Interviewer: The target is a bacterial GIY-YIG domain-containing protein, with the sequence MHYVYVLRSLKTGRYYIGSTEDLTKRLERHNSGKNKSTKIGIPWVLAYKENFPTEQDAYRREMQIKRFKGGAAFKELLK

The starting nanobody is DVQLQASGGGSVQAGGSLRLSCVASQNISSFYTMGWYRQVPGSQRERVALIVGSRAFYAGSVEGRFTISRDNAKNSIYLQMNNLKPEDSAVYYCRANDGSDYWGQGTQVTVSS

Predicted complex (target, then binder):
């Protein structure tokens, strides 16, 4: 099982988009400060997740969501 | 269908302690975030304490006084509240998130001077 996920920073209010096979461990990693790009925004909480059978499908969806660039489509996704 | 039941509220004098409990109807290991929020009449709910994975995070106003914990065997989370102040008076709600949000009914905490 593969996941696309969106995190929200409780510190900055910003979002982070990624994909993983293990959402629990990935969320832990972001909140432990081991990911340079998300360290400043700790704590991170899950705002959205979506399941995929393959890594390729999850990656395609991740890129699609990133192309929303925080606009209306992104906000609709999180509703 | 997830159900959360909060309990343990009551009245205490300032400086006192209370322990809140929240019991889930299903295995809490399935949640990514669990925590406690509080609300006074006329205000928005505010975050008090969260467990995200294995890590606890606290609002600045309660840090050092409150401790959140979980017990997977009992499908429960707890909030140990020490050195209570009148400004801690509120209805306390538990929350769980597995990609969707679930909220418990509130339990009233009242702290007298």
């Amino acid at each position: 099982m593969h996941y696309v996920y969106v995190l929200r920073s409780l510190k900055t209010g910003r979002y982070y988009i990624g994909s993983t096979e293990d959402l629990t461990k990935r969320l832990e990693r972001h909140n432990s400060g081991k990911n340079k790009s998300t360290k400043i925004g700790i704590p991170w909480v899950l705002a959205y997740k979506e399941n995929f059978p393959t890594e390729q499908d999850a990656y395609r969806r991740e890129m699609q969501i990133k192309r929303f660039k925080g606009g209306a489509a992104f906000k609709e996704l999180l509703k | 269908d997830v159900q959360l039941q909060a309990s343990g509220g009551g009245s205490v004098q300032a400086g006192g302690s209370l322990r809140l409990s929240c019991v889930a109807s299903q295995n809490i290991s399935s949640f990514y975030t669990m925590g406690w929020y509080r609300q006074v009449p006329g205000s928005q709910r505010e975050r008090v304490a969260l467990i995200v994975g294995s890590r606890a995070f606290y609002a600045g106003s309660v840090e050092g006084r409150f401790t959140i914990s979980r017990d997977n065997a009992k499908n429960s989370i707890y909030l140990q509240m020490n050195n209570l102040k009148p400004e801690d008076s509120a209805v306390y709600y538990c929350r769980a998130n597995d990609g969707s949000d679930y909220w418990g009914q509130g339990t009233q905490v009242t702290v007298s001077s």

How does it sit?

Designer: Numbering each chain sequentially, the binder's Tyr32 in CDR1 lies against target Leu23, Thr24, Leu27, Leu46 and Lys49. In CDR2, Val52 meets target Leu27, Ser54 and Arg55 engage target Glu28, and Phe57 covers target Asn31, Ile42 and Pro43. Framework Arg47 rests on target Leu10. All structures and binding effects here are computed, not measured, and may be mistaken.

Interviewer: What happens with threonine in place of the binder's Arg55?

Designer: Arg55 forms a salt bridge with target Glu28 and lies along Asn31 and Ser32. The mutation is predicted to be neutral. Threonine makes no lasting contact, so the bridge seems dispensable, perhaps because water competes for those charges. The starting design remains the parent, the best so far, on which each mutant is built.

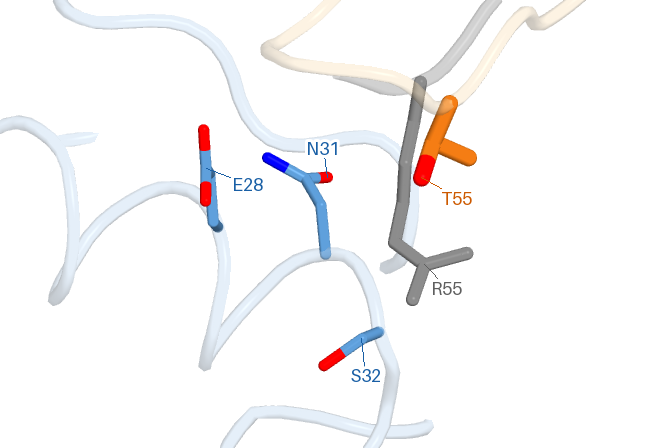
Threonine in place of Arg55 near target Glu28, Asn31 and Ser32, with the old side chain gray, the new orange and the target blue. Only one of the repeated predictions is pictured each time, with dashes for its possible hydrogen bonds; only those that persist from model to model count as bonds in the text.

Interviewer: And glycine in place of Tyr32, threonine in place of Val52 and tyrosine in place of Ser54?

Designer: Tyr32 and Val52 share target Leu27, while Ser54 hydrogen-bonds to target Glu28. The modelled interaction gets weaker, with no reliable placement of the binder. Losing the ring may uncover the target's leucines, but the mutations cannot be separated.

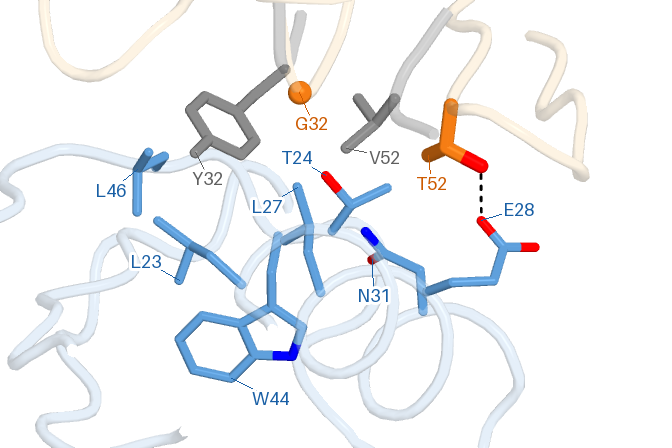
Glycine at 32 and threonine at 52 near target Leu23, Leu27 and Leu46.

Interviewer: Glycine in place of Ser30, isoleucine in place of Leu50 and alanine in place of Gly53?

Designer: Ser30 has no regular partner, Leu50 grazes target Leu10 and Val45, and Gly53 grazes target Glu28. Predicted affinity is higher, making this the parent. Only Ala53 gains a contact, settling against Glu28. Its methyl may fill a gap, though the credit belongs to the set.

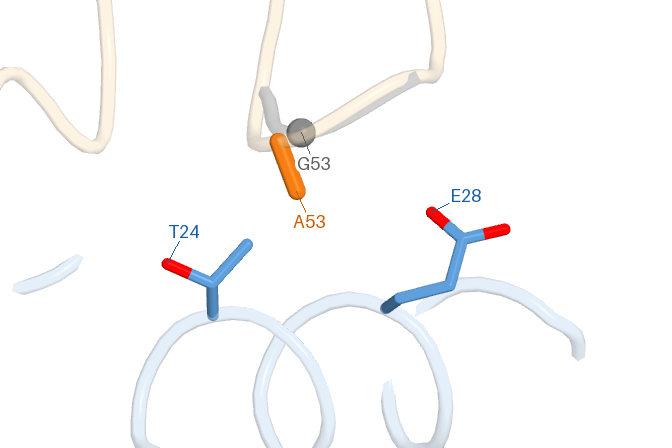
Alanine at 53 beside target Thr24 and Glu28.

Interviewer: What about arginine in place of Gly30, phenylalanine in place of Thr33 and alanine in place of Asp101?

Designer: Of these, only Thr33 reaches the target, brushing Val45 and Leu46. The combination is computed to be strongly unfavorable, and its pose is uncertain. A ring might crowd that target strand.

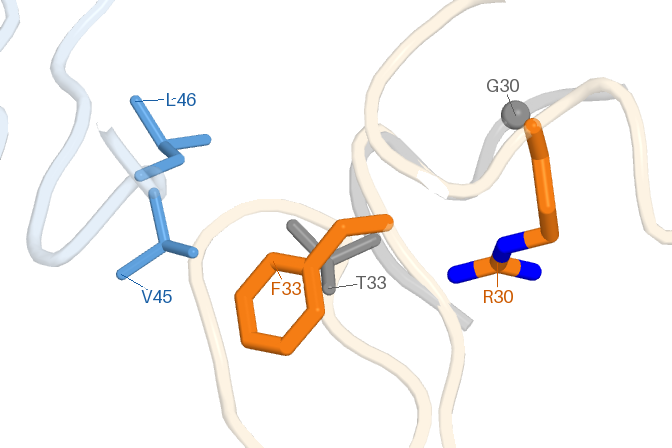
Phenylalanine at 33 and arginine at 30, with target Val45 and Leu46.

Interviewer: Tyrosine in place of Phe57, alone?

Designer: Phe57 sits on target Asn31, Ile42 and Pro43. This is predicted to be highly deleterious, leaving no dependable pose. Only a hydroxyl is added, so the site may lack room or a hydrogen-bond partner for it.

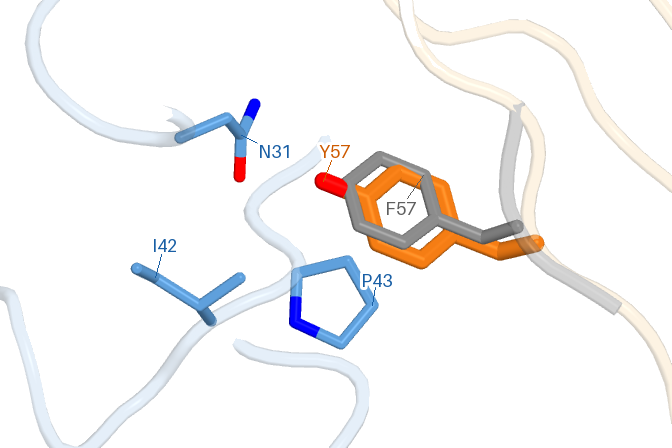
Tyrosine at 57 by target Asn31, Ile42 and Pro43.

Interviewer: How does alanine in place of Gly99 fare?

Designer: This CDR3 glycine skims target Leu46, Ala47 and Lys49. Predicted affinity is essentially unchanged, so the parent stays. Alanine does nestle against target Leu46 and Tyr48, but extra contact need not bring a gain.

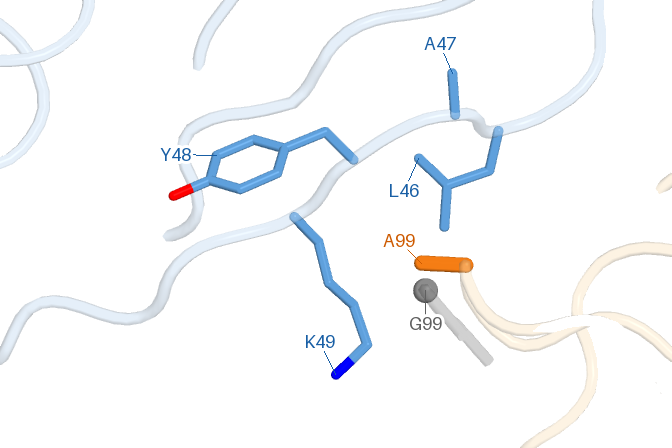
Alanine at 99 beside target Leu46, Ala47, Tyr48 and Lys49.

Interviewer: Take tryptophan in place of Tyr32, tyrosine in place of Val52 and tryptophan in place of Gly99.

Designer: The old residues lie at or near target Leu27 and Leu46. The modelled interaction gets much weaker, and no convincing complex emerges. Together, the larger side chains probably overfill the interface.

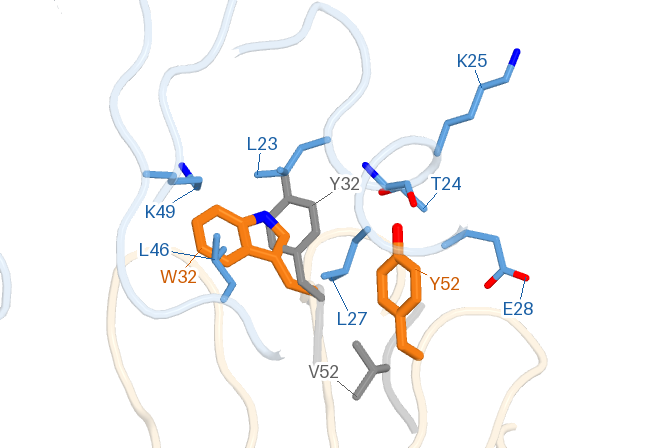
Tryptophan at 32 and tyrosine at 52, overlaid on the parent's pose near target Leu27 and Leu46.

Interviewer: Histidine in place of Tyr32, tryptophan in place of Val52 and arginine in place of Ser54?

Designer: Tyr32 and Val52 cover target Leu27, and Ser54 bonds to target Glu28. This is expected to hurt badly, with no trustworthy placement. Arginine could in principle pair with Glu28, but a more polar ring and added bulk may spoil the neighboring packing.

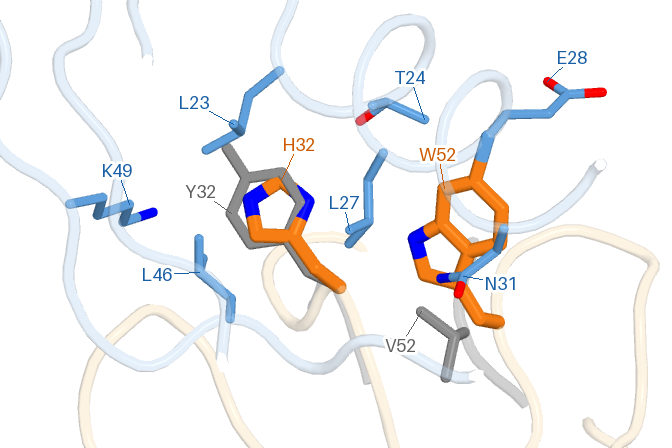
Histidine at 32 and tryptophan at 52 near target Leu23, Leu27 and Glu28.

Interviewer: Glycine in place of Ser54, leucine in place of Asp98 and serine in place of Gly99?

Designer: Ser54 supplies its bond to target Glu28, while the others lightly touch target Leu46 and Lys49. Predicted affinity is lower and the pose unresolved. Losing that bond, or a negative charge near Lys49, could contribute.

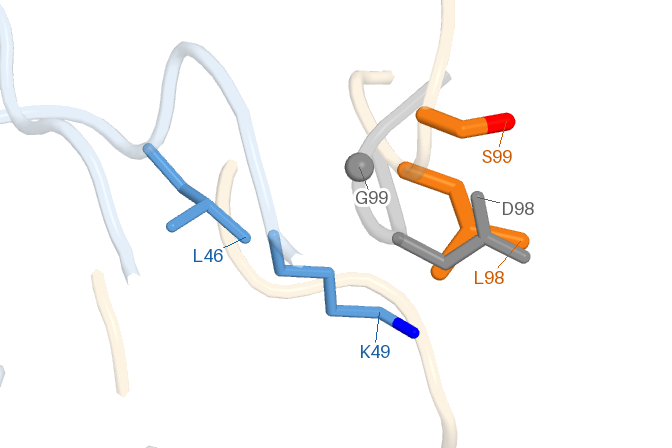
Leucine at 98 and serine at 99 near target Leu46 and Lys49.

Interviewer: Asparagine in place of Thr33, tyrosine in place of Ser54 and threonine in place of Arg55?

Designer: Thr33 brushes the target strand, and Ser54 and Arg55 both hold target Glu28. The set is predicted to be beneficial and becomes the parent. Asn33 packs against target Leu46 and hydrogen-bonds to its backbone, Tyr54 lies on target Thr24 and Glu28, and Thr55 meets target Asn31. Val52 gains target Val45, while Ala53 loses its packing on Glu28. Threonine alone was neutral earlier, so the backbone bond or the ring seems the likelier source.

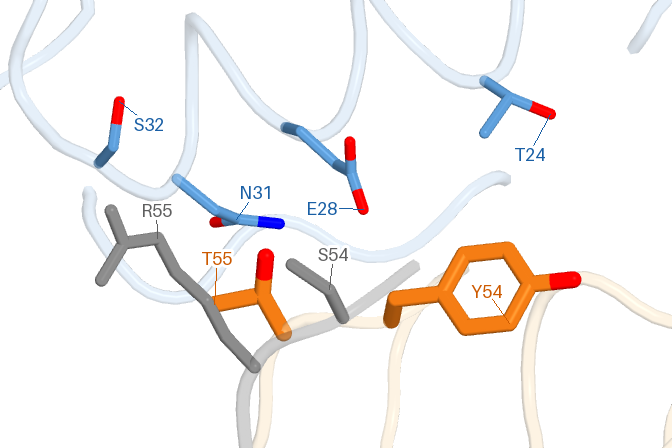
Threonine at 55 and tyrosine at 54 by target Thr24, Glu28, Asn31 and Ser32.

Interviewer: Asparagine in place of Ile50, aspartate in place of Tyr54 and tryptophan in place of Phe57?

Designer: Ile50 grazes target Leu10 and Val45, Tyr54 covers target Thr24 and Glu28, and Phe57 rests on target Ile42 and Pro43. The result is computed to be very unfavorable, without a credible pose. Aspartate may repel Glu28, and tryptophan may be too large.

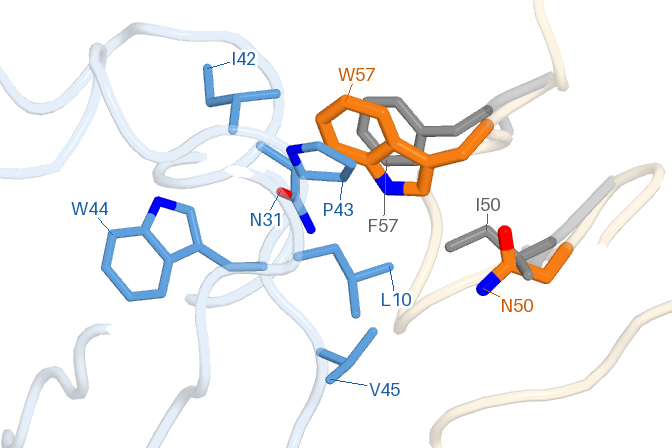
Tryptophan at 57 and asparagine at 50, overlaid on the parent's pose near target Leu10, Ile42 and Pro43.

Interviewer: What of threonine in place of Tyr32 by itself?

Designer: Tyr32 spans from the target's helix, at Leu23, Thr24 and Leu27, to its strand, at Leu46 and Lys49. Predicted affinity is far lower, and the binder finds no clear position. A short side chain presumably cannot bridge that surface.

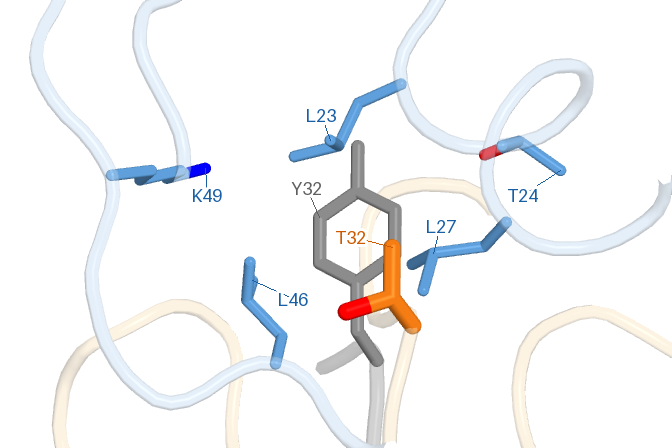
Threonine at 32 near target Leu23, Thr24, Leu27, Leu46 and Lys49.

Interviewer: Valine in place of Tyr32, methionine in place of Ile50 and serine in place of Tyr54?

Designer: Both tyrosines lean on the target helix, and Ile50 just reaches target Leu10 and Val45. The modelled interaction gets far weaker, with the docking in doubt. Valine is hydrophobic but may lack the ring's reach, although its effect is not isolated.

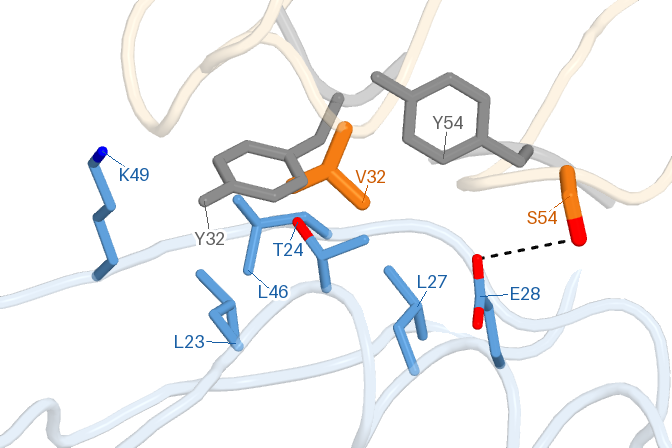
Valine at 32 and serine at 54 near target Thr24, Leu27 and Glu28.

Interviewer: Isoleucine in place of Val52, serine in place of Tyr54 and glutamine in place of Thr55?

Designer: Val52 touches target Leu27 and Val45, Tyr54 target Thr24 and Glu28, and Thr55 target Asn31. This is expected to hurt. Yet Ile52 adds target Trp44, Ser54 hydrogen-bonds to Glu28, and Gln55 keeps Asn31 while bonding to target Ser32. Those gains may not repay the lost ring.

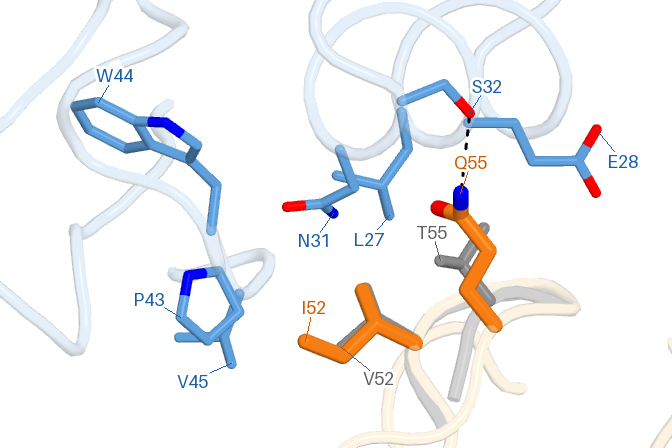
Isoleucine at 52 and glutamine at 55 near target Leu27, Asn31, Ser32 and Trp44.

Interviewer: Serine in place of Ala53, leucine in place of Tyr54 and glycine in place of Phe57?

Designer: Ala53 skims target Thr24 and Glu28, Tyr54 lies on them, and Phe57 covers target Asn31, Ile42 and Pro43. The mutant is predicted to be severely deleterious and has no settled pose. Glycine would probably leave the Phe57 site empty.

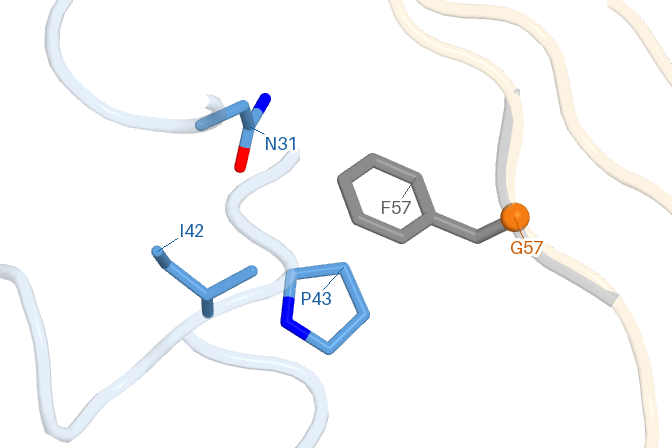
Glycine at 57, overlaid on the parent's pose by target Asn31, Ile42 and Pro43.

Interviewer: And arginine in place of Phe57?

Designer: The ring has those same partners. Predicted affinity is much lower, with no reliable complex. A flexible, charged side chain seems ill suited to the nonpolar Ile42 and Pro43 of the target.

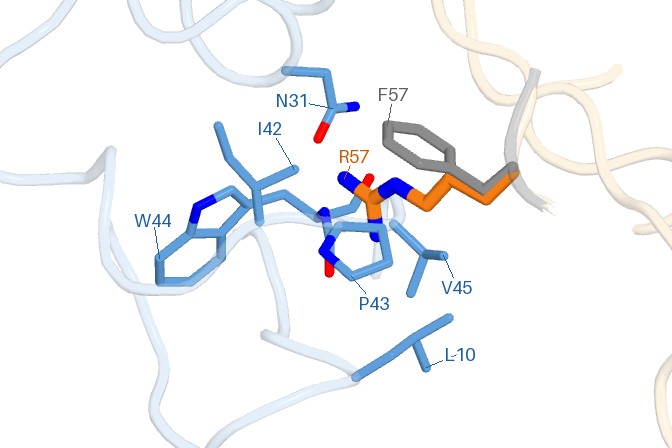
Arginine at 57, overlaid on the parent's pose near target Asn31, Ile42 and Pro43.

Interviewer: Leucine in place of Ile50, restoring the starting residue?

Designer: Ile50 only grazes target Leu10 and Val45. The reversal is computed to be favorable and gives a new parent. Leucine touches them just as lightly, while Ala53 now packs against target Thr24. The loop may shift subtly, but the contacts at 50 do not explain the gain.

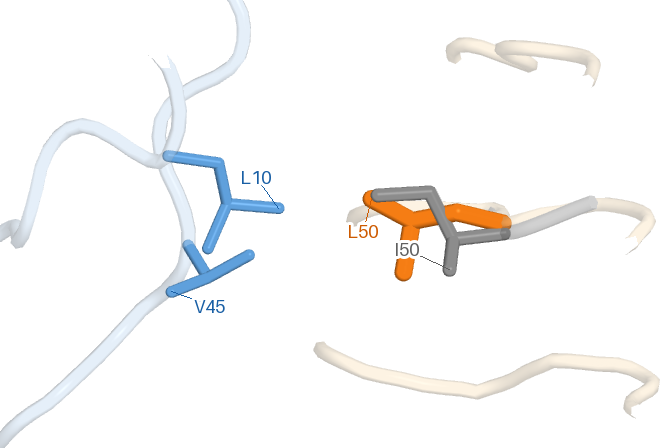
Leucine at 50 beside target Leu10 and Val45.

Interviewer: Histidine in place of Tyr32, asparagine in place of Tyr54 and leucine in place of Phe57?

Designer: These rings cover the target's leucine patch, its Thr24 and Glu28, and its Ile42 loop, respectively. The mutations are expected to hurt greatly, and the placement becomes unreliable. Smaller residues likely bury too little surface.

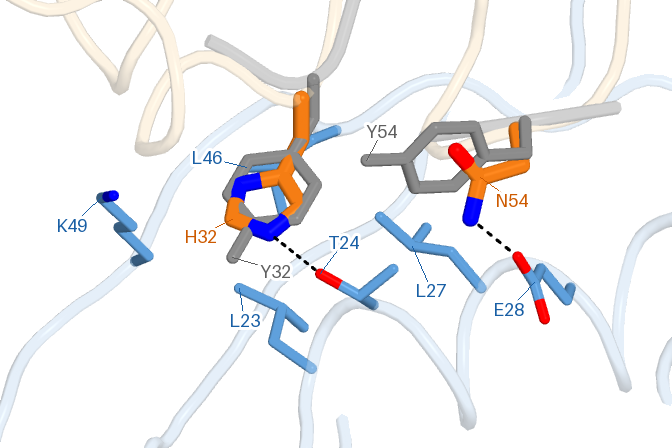
Histidine at 32 and asparagine at 54 near target Thr24, Leu27 and Glu28.

Interviewer: Leucine in place of Tyr54, glutamine in place of Thr55 and methionine in place of Phe57?

Designer: The old residues run along target Thr24, Glu28 and Asn31 to Ile42 and Pro43. The modelled interaction gets markedly weaker, with no well-defined pose. Aliphatic chains may not reproduce the flat packing of rings, though no single mutation can be blamed.

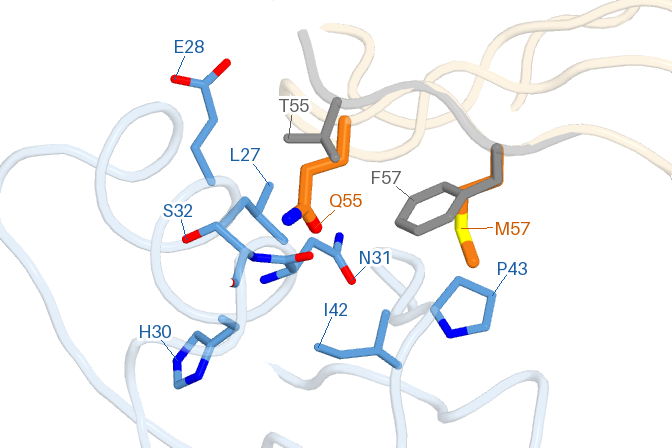
Methionine at 57 and glutamine at 55, overlaid on the parent's pose near target Asn31, Ile42 and Pro43.

Interviewer: Which design is best overall?

Designer: The parent with Leu50 restored, which carries Gly30, Asn33, Ala53, Tyr54 and Thr55. Its predicted affinity is far higher than the starting design's, with moderate confidence in the interface. Its sequence is DVQLQASGGGSVQAGGSLRLSCVASQNISGFYNMGWYRQVPGSQRERVALIVAYTAFYAGSVEGRFTISRDNAKNSIYLQMNNLKPEDSAVYYCRANDGSDYWGQGTQVTVSS

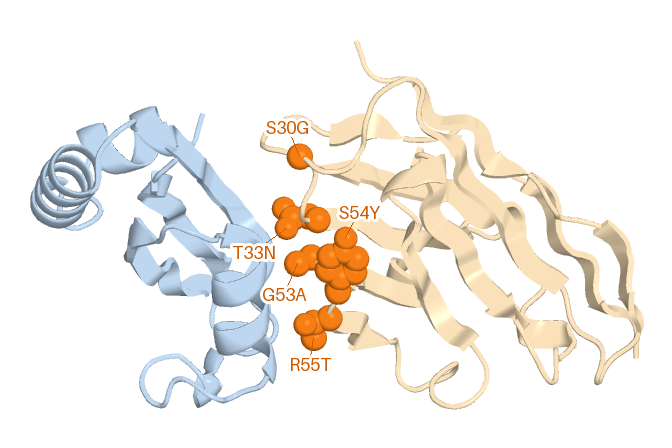
The final complex, target pale blue and binder pale orange, with side chains that differ from the start as orange spheres.

Interviewer: What does this target want from a binder?

Designer: The predictions favor tyrosine at binder position 32, across target Leu23, Leu27 and Leu46, and phenylalanine at 57, against target Asn31, Ile42 and Pro43. They prefer leucine to isoleucine at 50. With less certainty, since these were changed only in groups, they favor Asn33 bonding to the target's Leu46 backbone, compact Val52 and Ala53, and Tyr54 over target Thr24 and Glu28. Threonine suffices at 55, without a salt bridge. They argue against shrinking the ring at 32, adding a hydroxyl or charge at 57, and, more tentatively, crowding 52 with a large aromatic.